# Substitutions in a nanobody against a CID domain-containing protein

The target, a CID domain-containing protein from Macrostomum lignano: MRMNALACLEQLMDRLDKMTILEDLLPFLLDISFSDPDIYMAVINIYKRMLTDKKFGLTYNVIATKVLPHLIPYTVNPNLRRDDFRCVMETLNAMWSRLETGRAAQMKLEDADGNDSMDEYE

The starting nanobody: QVQLVESGGGLVQAGGSLRLSCAASGFTVAYSNMRWYRQAPGKEREWVAAIEGPEGGTYYADSVKGRFTISRDNAKNTVYLQMNSLKPEDTAVYYCNVEYLRNPGDLRYYWGQGTQVTVSA

At the site, the binder's CDR1 and CDR2 meet a target helix bearing Q106, L109 and D113. CDR3 covers target T59, N61, V62 and K66, while binder R35, W47, A50 and Y59 gather around target F56.

All structures and binding changes here are computed, with no measurement to confirm them. Numbering is sequential along each chain, not by an antibody scheme. Substitutions are always in the binder, and each variant is built on the current lead, the best design so far.

## A50G + L107→W + Y109→F

In CDR2, A50 touches target F56. In CDR3, L107 rests on target N61, V62 and K66, and Y109 on L22. The model expects binding to fall. It finds no reliable pose, so the contacts cannot explain why, and the starting design remains the lead.

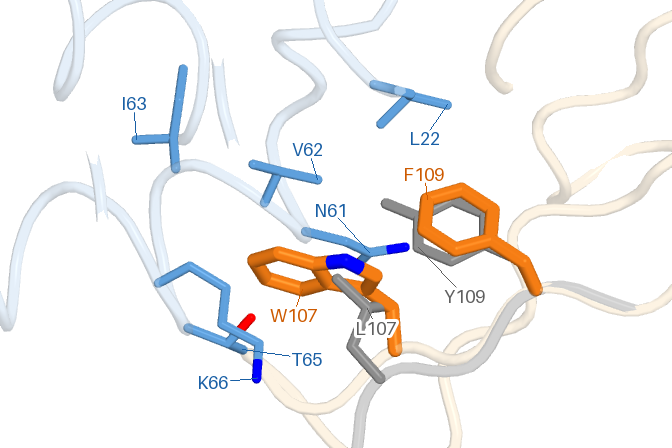
L107→W and Y109→F (old side chains gray, new orange) are overlaid on the earlier pose near target L22, N61, V62 and K66 (blue). These views use one predicted model apiece and draw its polar contacts as dashes; the text counts only contacts that most of the models share.

## Y31→D + Y109→F

Y31 in CDR1 lies against target Q106, L109 and E110 and hydrogen-bonds to D113; Y109 touches L22. This is probably a far worse binder, and the lead stands. No dependable pose emerges, but aspartate would replace a broad ring with a negative charge beside two acidic target residues.

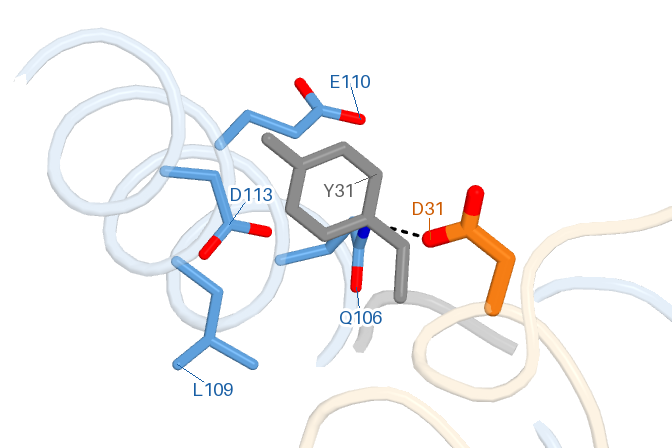
Y31→D is shown with target Q106, L109, E110 and D113.

## R35→M + L107→Q

R35 in CDR1 contacts target F56, and L107 covers N61, V62 and K66. The variant is predicted to lose much affinity and is set aside. Its placement is uncertain; glutamine may suit V62 less well than hydrophobic leucine does.

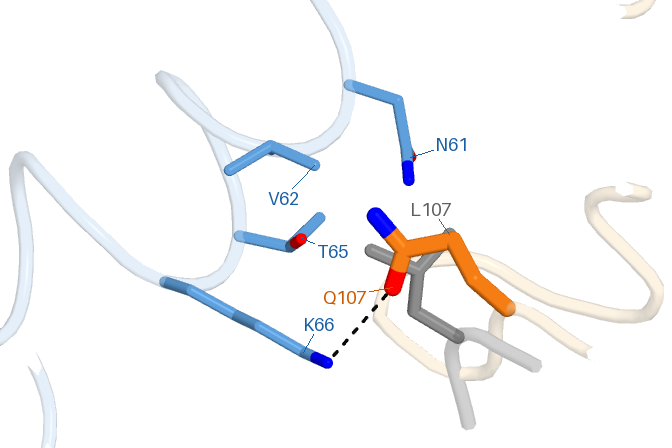
L107→Q is shown with target N61, V62, T65 and K66.

## A30→R + G105→H

A30 in CDR1 only grazes target L109, and G105 in CDR3 has no stable partner. By prediction, this variant will gain affinity, and it becomes the lead.

R30 lies along target L109 and forms a salt bridge with D113, a plausible source of the gain, while H105 finds no lasting contact. Elsewhere, binder R35, A50 and Y59 leave target F56, W47 meets K55, and E52 pairs with K54.

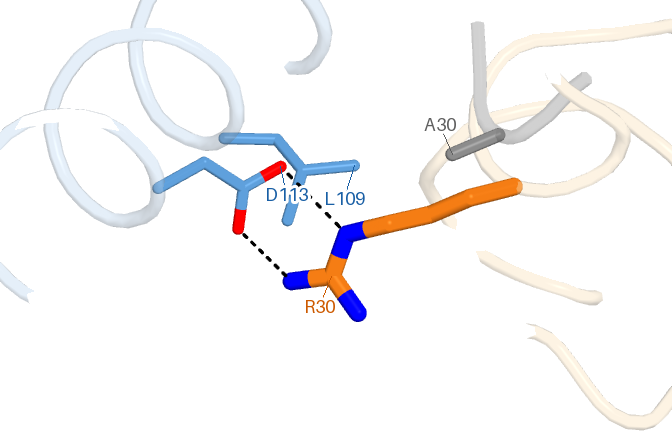
A30→R is shown with target L109 and D113.

## N33→E + R35→A + P104→Q

N33 in CDR1 touches target T59, R35 now hydrogen-bonds to the backbone of K54 and K55, and P104 in CDR3 brushes T65. The modelled variant looks like a better binder and takes the lead.

E33 keeps T59 and adds a salt bridge to target K18. A35 has no regular partner, and Q104 still only brushes T65. The pose shifts: framework Y37 and R45 reach target M19, and E46 approaches the like-charged D17, while binder E55 leaves A105 and W111 loses a hydrogen bond to E23. Adding an acid and removing a base may suit this lysine-rich patch.

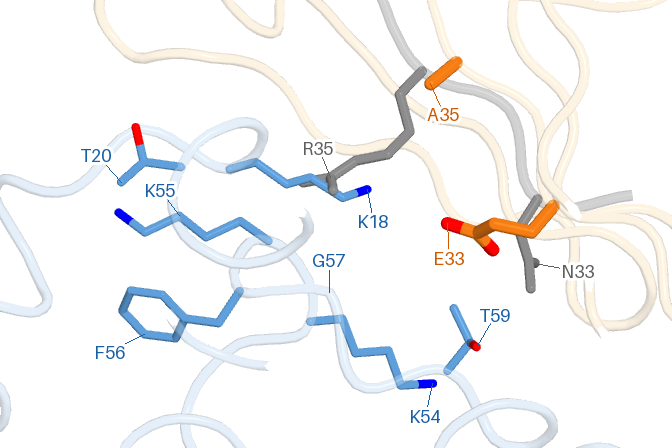
N33→E and R35→A are shown with target K18, K54, K55 and T59.

## Y59→W + L101→S

Y59 in CDR2 now rests on target K54, and L101 in CDR3 on N61. The model expects binding to fall sharply, so the lead stands. Without a credible pose, neither the larger ring nor the smaller, polar side chain can be singled out.

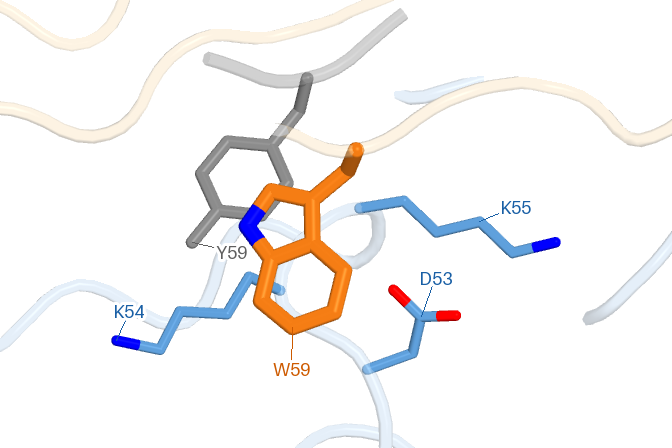
Y59→W is shown with target D53, K54 and K55.

## R30→T + E55→H + L107→Y

R30 touches target L109 and pairs with D113, E55 in CDR2 pairs with K54, and L107 covers N61, V62 and K66. This is probably a much weaker binder, and it is dropped. The pose is unresolved, though giving up charged partners for D113 and K54 is a likely cost.

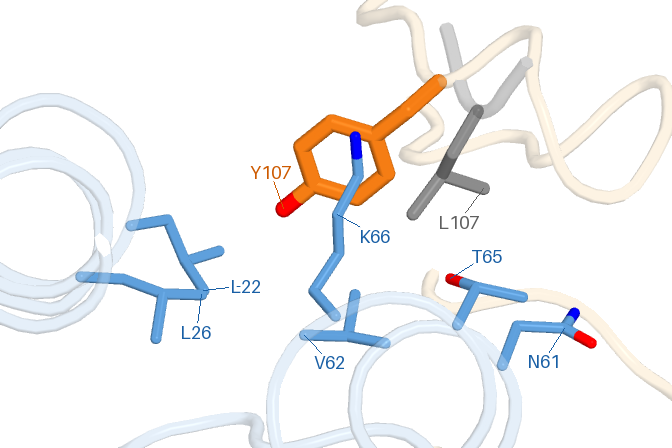
L107→Y is shown with target N61, V62, T65 and K66.

## P54→L + L107→Y

P54 in CDR2 sits against target Y60, A105 and Q106, and L107 against N61, V62 and K66. The variant suffers a large predicted loss of affinity and is discarded. No trustworthy pose is found; tyrosine may fit poorly at 107, or the loop may need proline's rigidity.

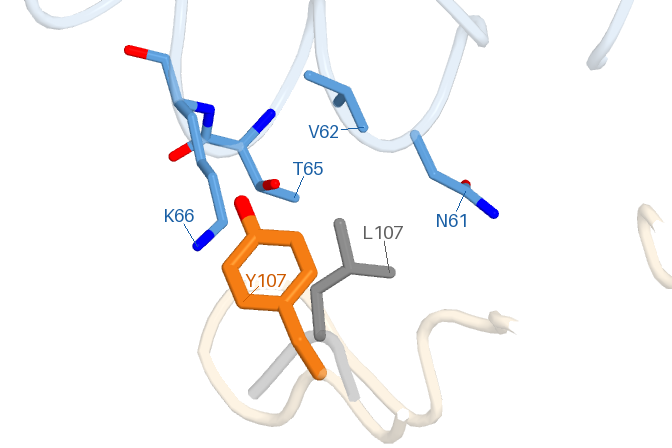
L107→Y is overlaid on the earlier pose near target N61, V62, T65 and K66.

## Y31→F + Y59→R

Y31 lies on the target helix and hydrogen-bonds to D113, while Y59 touches K54. By prediction, this variant will lose considerable affinity, leaving the lead unchanged.

F31 keeps the packing but lacks the hydroxyl that bonds to D113. R59 still touches target K54, bringing positive charges together. Either could hurt. Binder W47 also loses a backbone hydrogen bond to target D17, and E46 moves away from that residue.

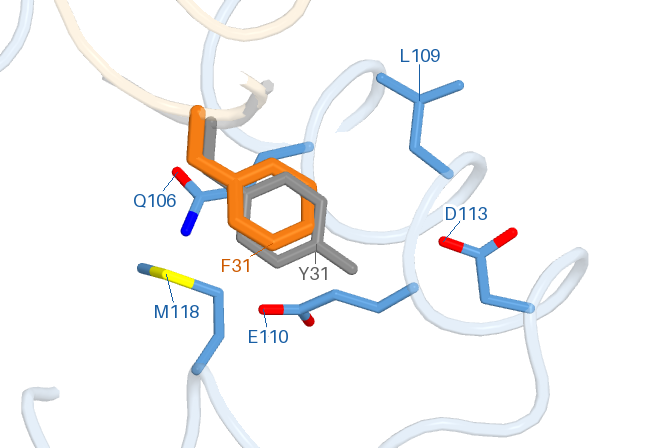
Y31→F is shown with target Q106, L109, E110 and D113.

## Y59→F + Y109→N

Y59 contacts target K54, and Y109 now only skims V62. The modelled variant looks like a worse binder and is not kept.

F59 touches both K54 and K55, while N109 has no consistent contact. The salt bridge from binder E33 to target K18 disappears, which may explain the decline better than the local changes do.

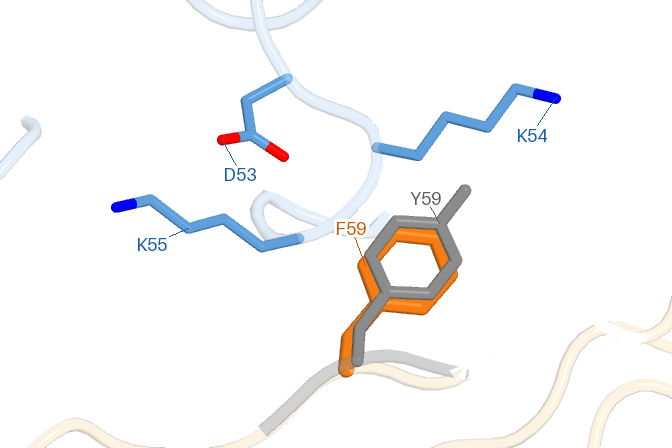
Y59→F is shown with target D53, K54 and K55.

## Y31→S + G53→L

Y31 spans target Q106, L109, E110 and D113, whereas G53 in CDR2 has no stable partner. The model expects binding to fall, and the lead stands.

S31 hardly reaches Q106 and L109 and loses the D113 bond. L53 meets Q106, but binder P54 loses it, and the salt bridges from binder E33 and E55 vanish. Leucine apparently cannot make up for these losses.

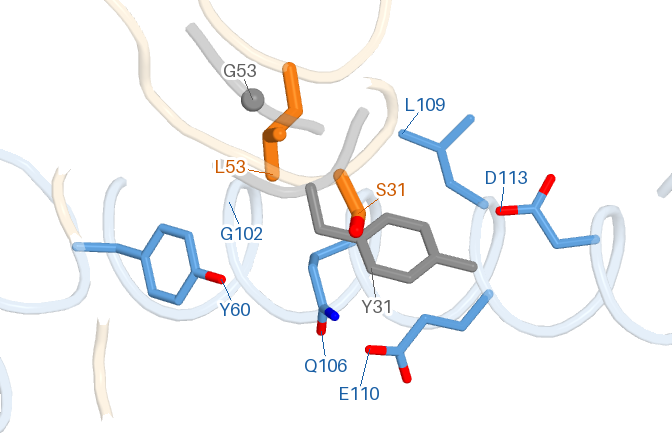
Y31→S and G53→L are shown with target Q106, L109, E110 and D113.

## R30→K + Y31→D

Both R30 and Y31 touch target L109 and bond to D113. This is probably a far worse binder, and it is set aside. The pose is undetermined. Lysine preserves the positive charge, so suspicion falls more on aspartate beside the target's acids.

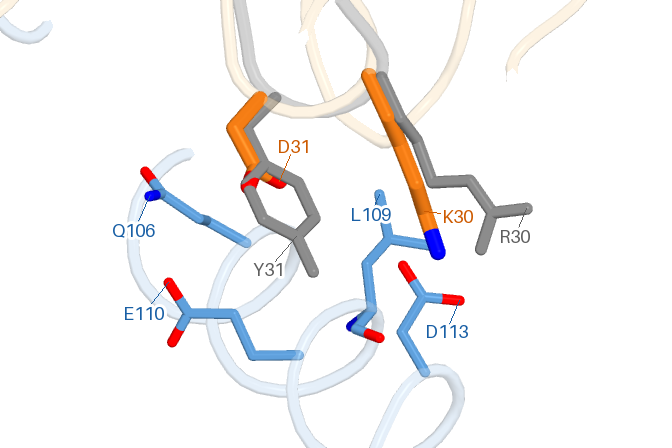
R30→K and Y31→D are overlaid on the earlier pose near target Q106, L109, E110 and D113.

## R30→A + E33→T + H105→G

R30 pairs with target D113, E33 pairs with K18 and touches T59, and H105 has no steady partner. The variant is predicted to lose much affinity, so the lead stays.

A30 merely grazes L109, and T33 keeps only T59. G105 gains a backbone hydrogen bond to target K66, while binder L101 leaves N61. The lost salt bridges probably outweigh the new bond.

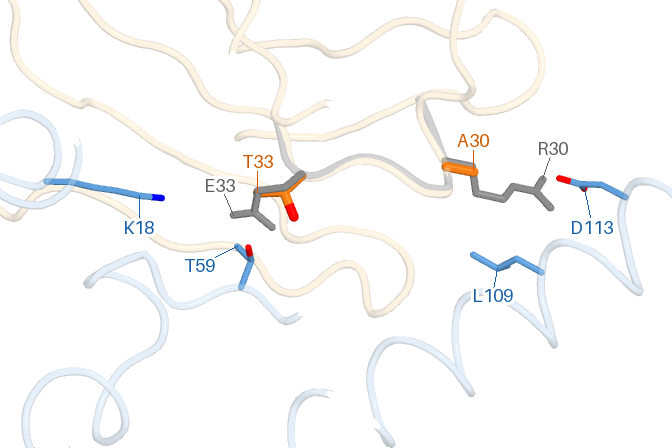
R30→A and E33→T are shown with target K18, T59, L109 and D113.

## E52→W + L101→Y

E52 in CDR2 lies against target K54 and forms a salt bridge with it; L101 touches N61. By prediction, this variant will lose a great deal of affinity, and it is dropped. No convincing pose appears, but tryptophan cannot pair with lysine as an acid does, and both replacements add bulk.

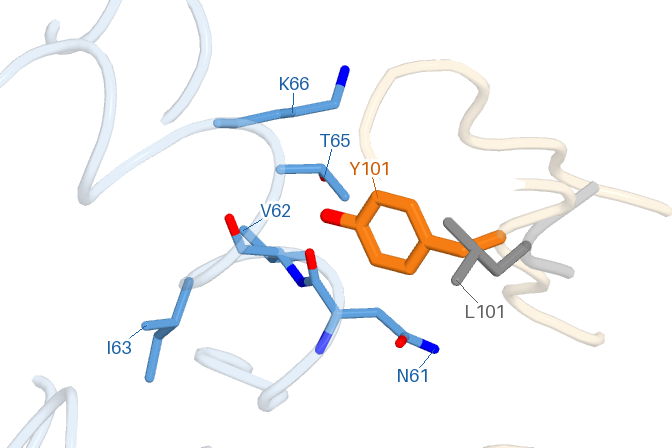
L101→Y is overlaid on the earlier pose near target N61, V62, T65 and K66.

## S32→N + E52→D

S32 in CDR1 has no lasting target contact, and E52 both packs against and pairs with target K54. The modelled variant looks like a better binder and becomes the lead.

The shorter D52 keeps the salt bridge without the packing, N32 finds no regular partner, and binder E33 leaves target T59. These contacts do not explain the gain.

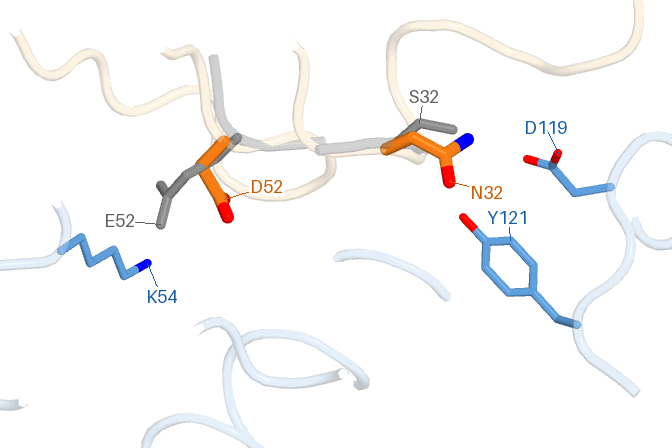
S32→N and E52→D are shown with target K54, D119 and Y121.

## The final design

The best design overall: QVQLVESGGGLVQAGGSLRLSCAASGFTVRYNEMAWYRQAPGKEREWVAAIDGPEGGTYYADSVKGRFTISRDNAKNTVYLQMNSLKPEDTAVYYCNVEYLRNQHDLRYYWGQGTQVTVSA

It carries A30→R + S32→N + N33→E + R35→A + E52→D + P104→Q + G105→H. It is predicted to bind far better than the start, with a confidently modelled interface.

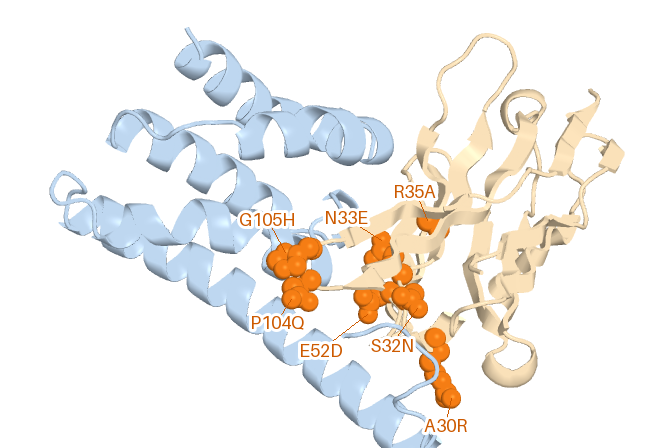
The final complex shows the target in pale blue, the binder in pale orange and side chains changed from the start as orange spheres.

## What this target wants

No substitution was tested alone, so each preference is an inference. The predictions favor complementary charges: arginine at binder position 30 for target D113, and acids at 33 for K18 and at 52 and 55 for K54. They also favor tyrosine at 31, whose ring covers the helix while its hydroxyl bonds to D113.

Binder P54 rests on target A105 and Q106, Y59 on K54, and leucines 101 and 107 around N61, with E99 hydrogen-bonding to T59. Framework Y37, R45 and W111 cover target M19, while W47 meets D17, K18 and K55.

The predictions argue against an acid at 31, stripping the paired charges, and bulky aromatics at 52, 101 or 107. Every variant that replaces Y31, Y59, L101 or L107 is computed to bind worse than its lead, so these residues are best kept.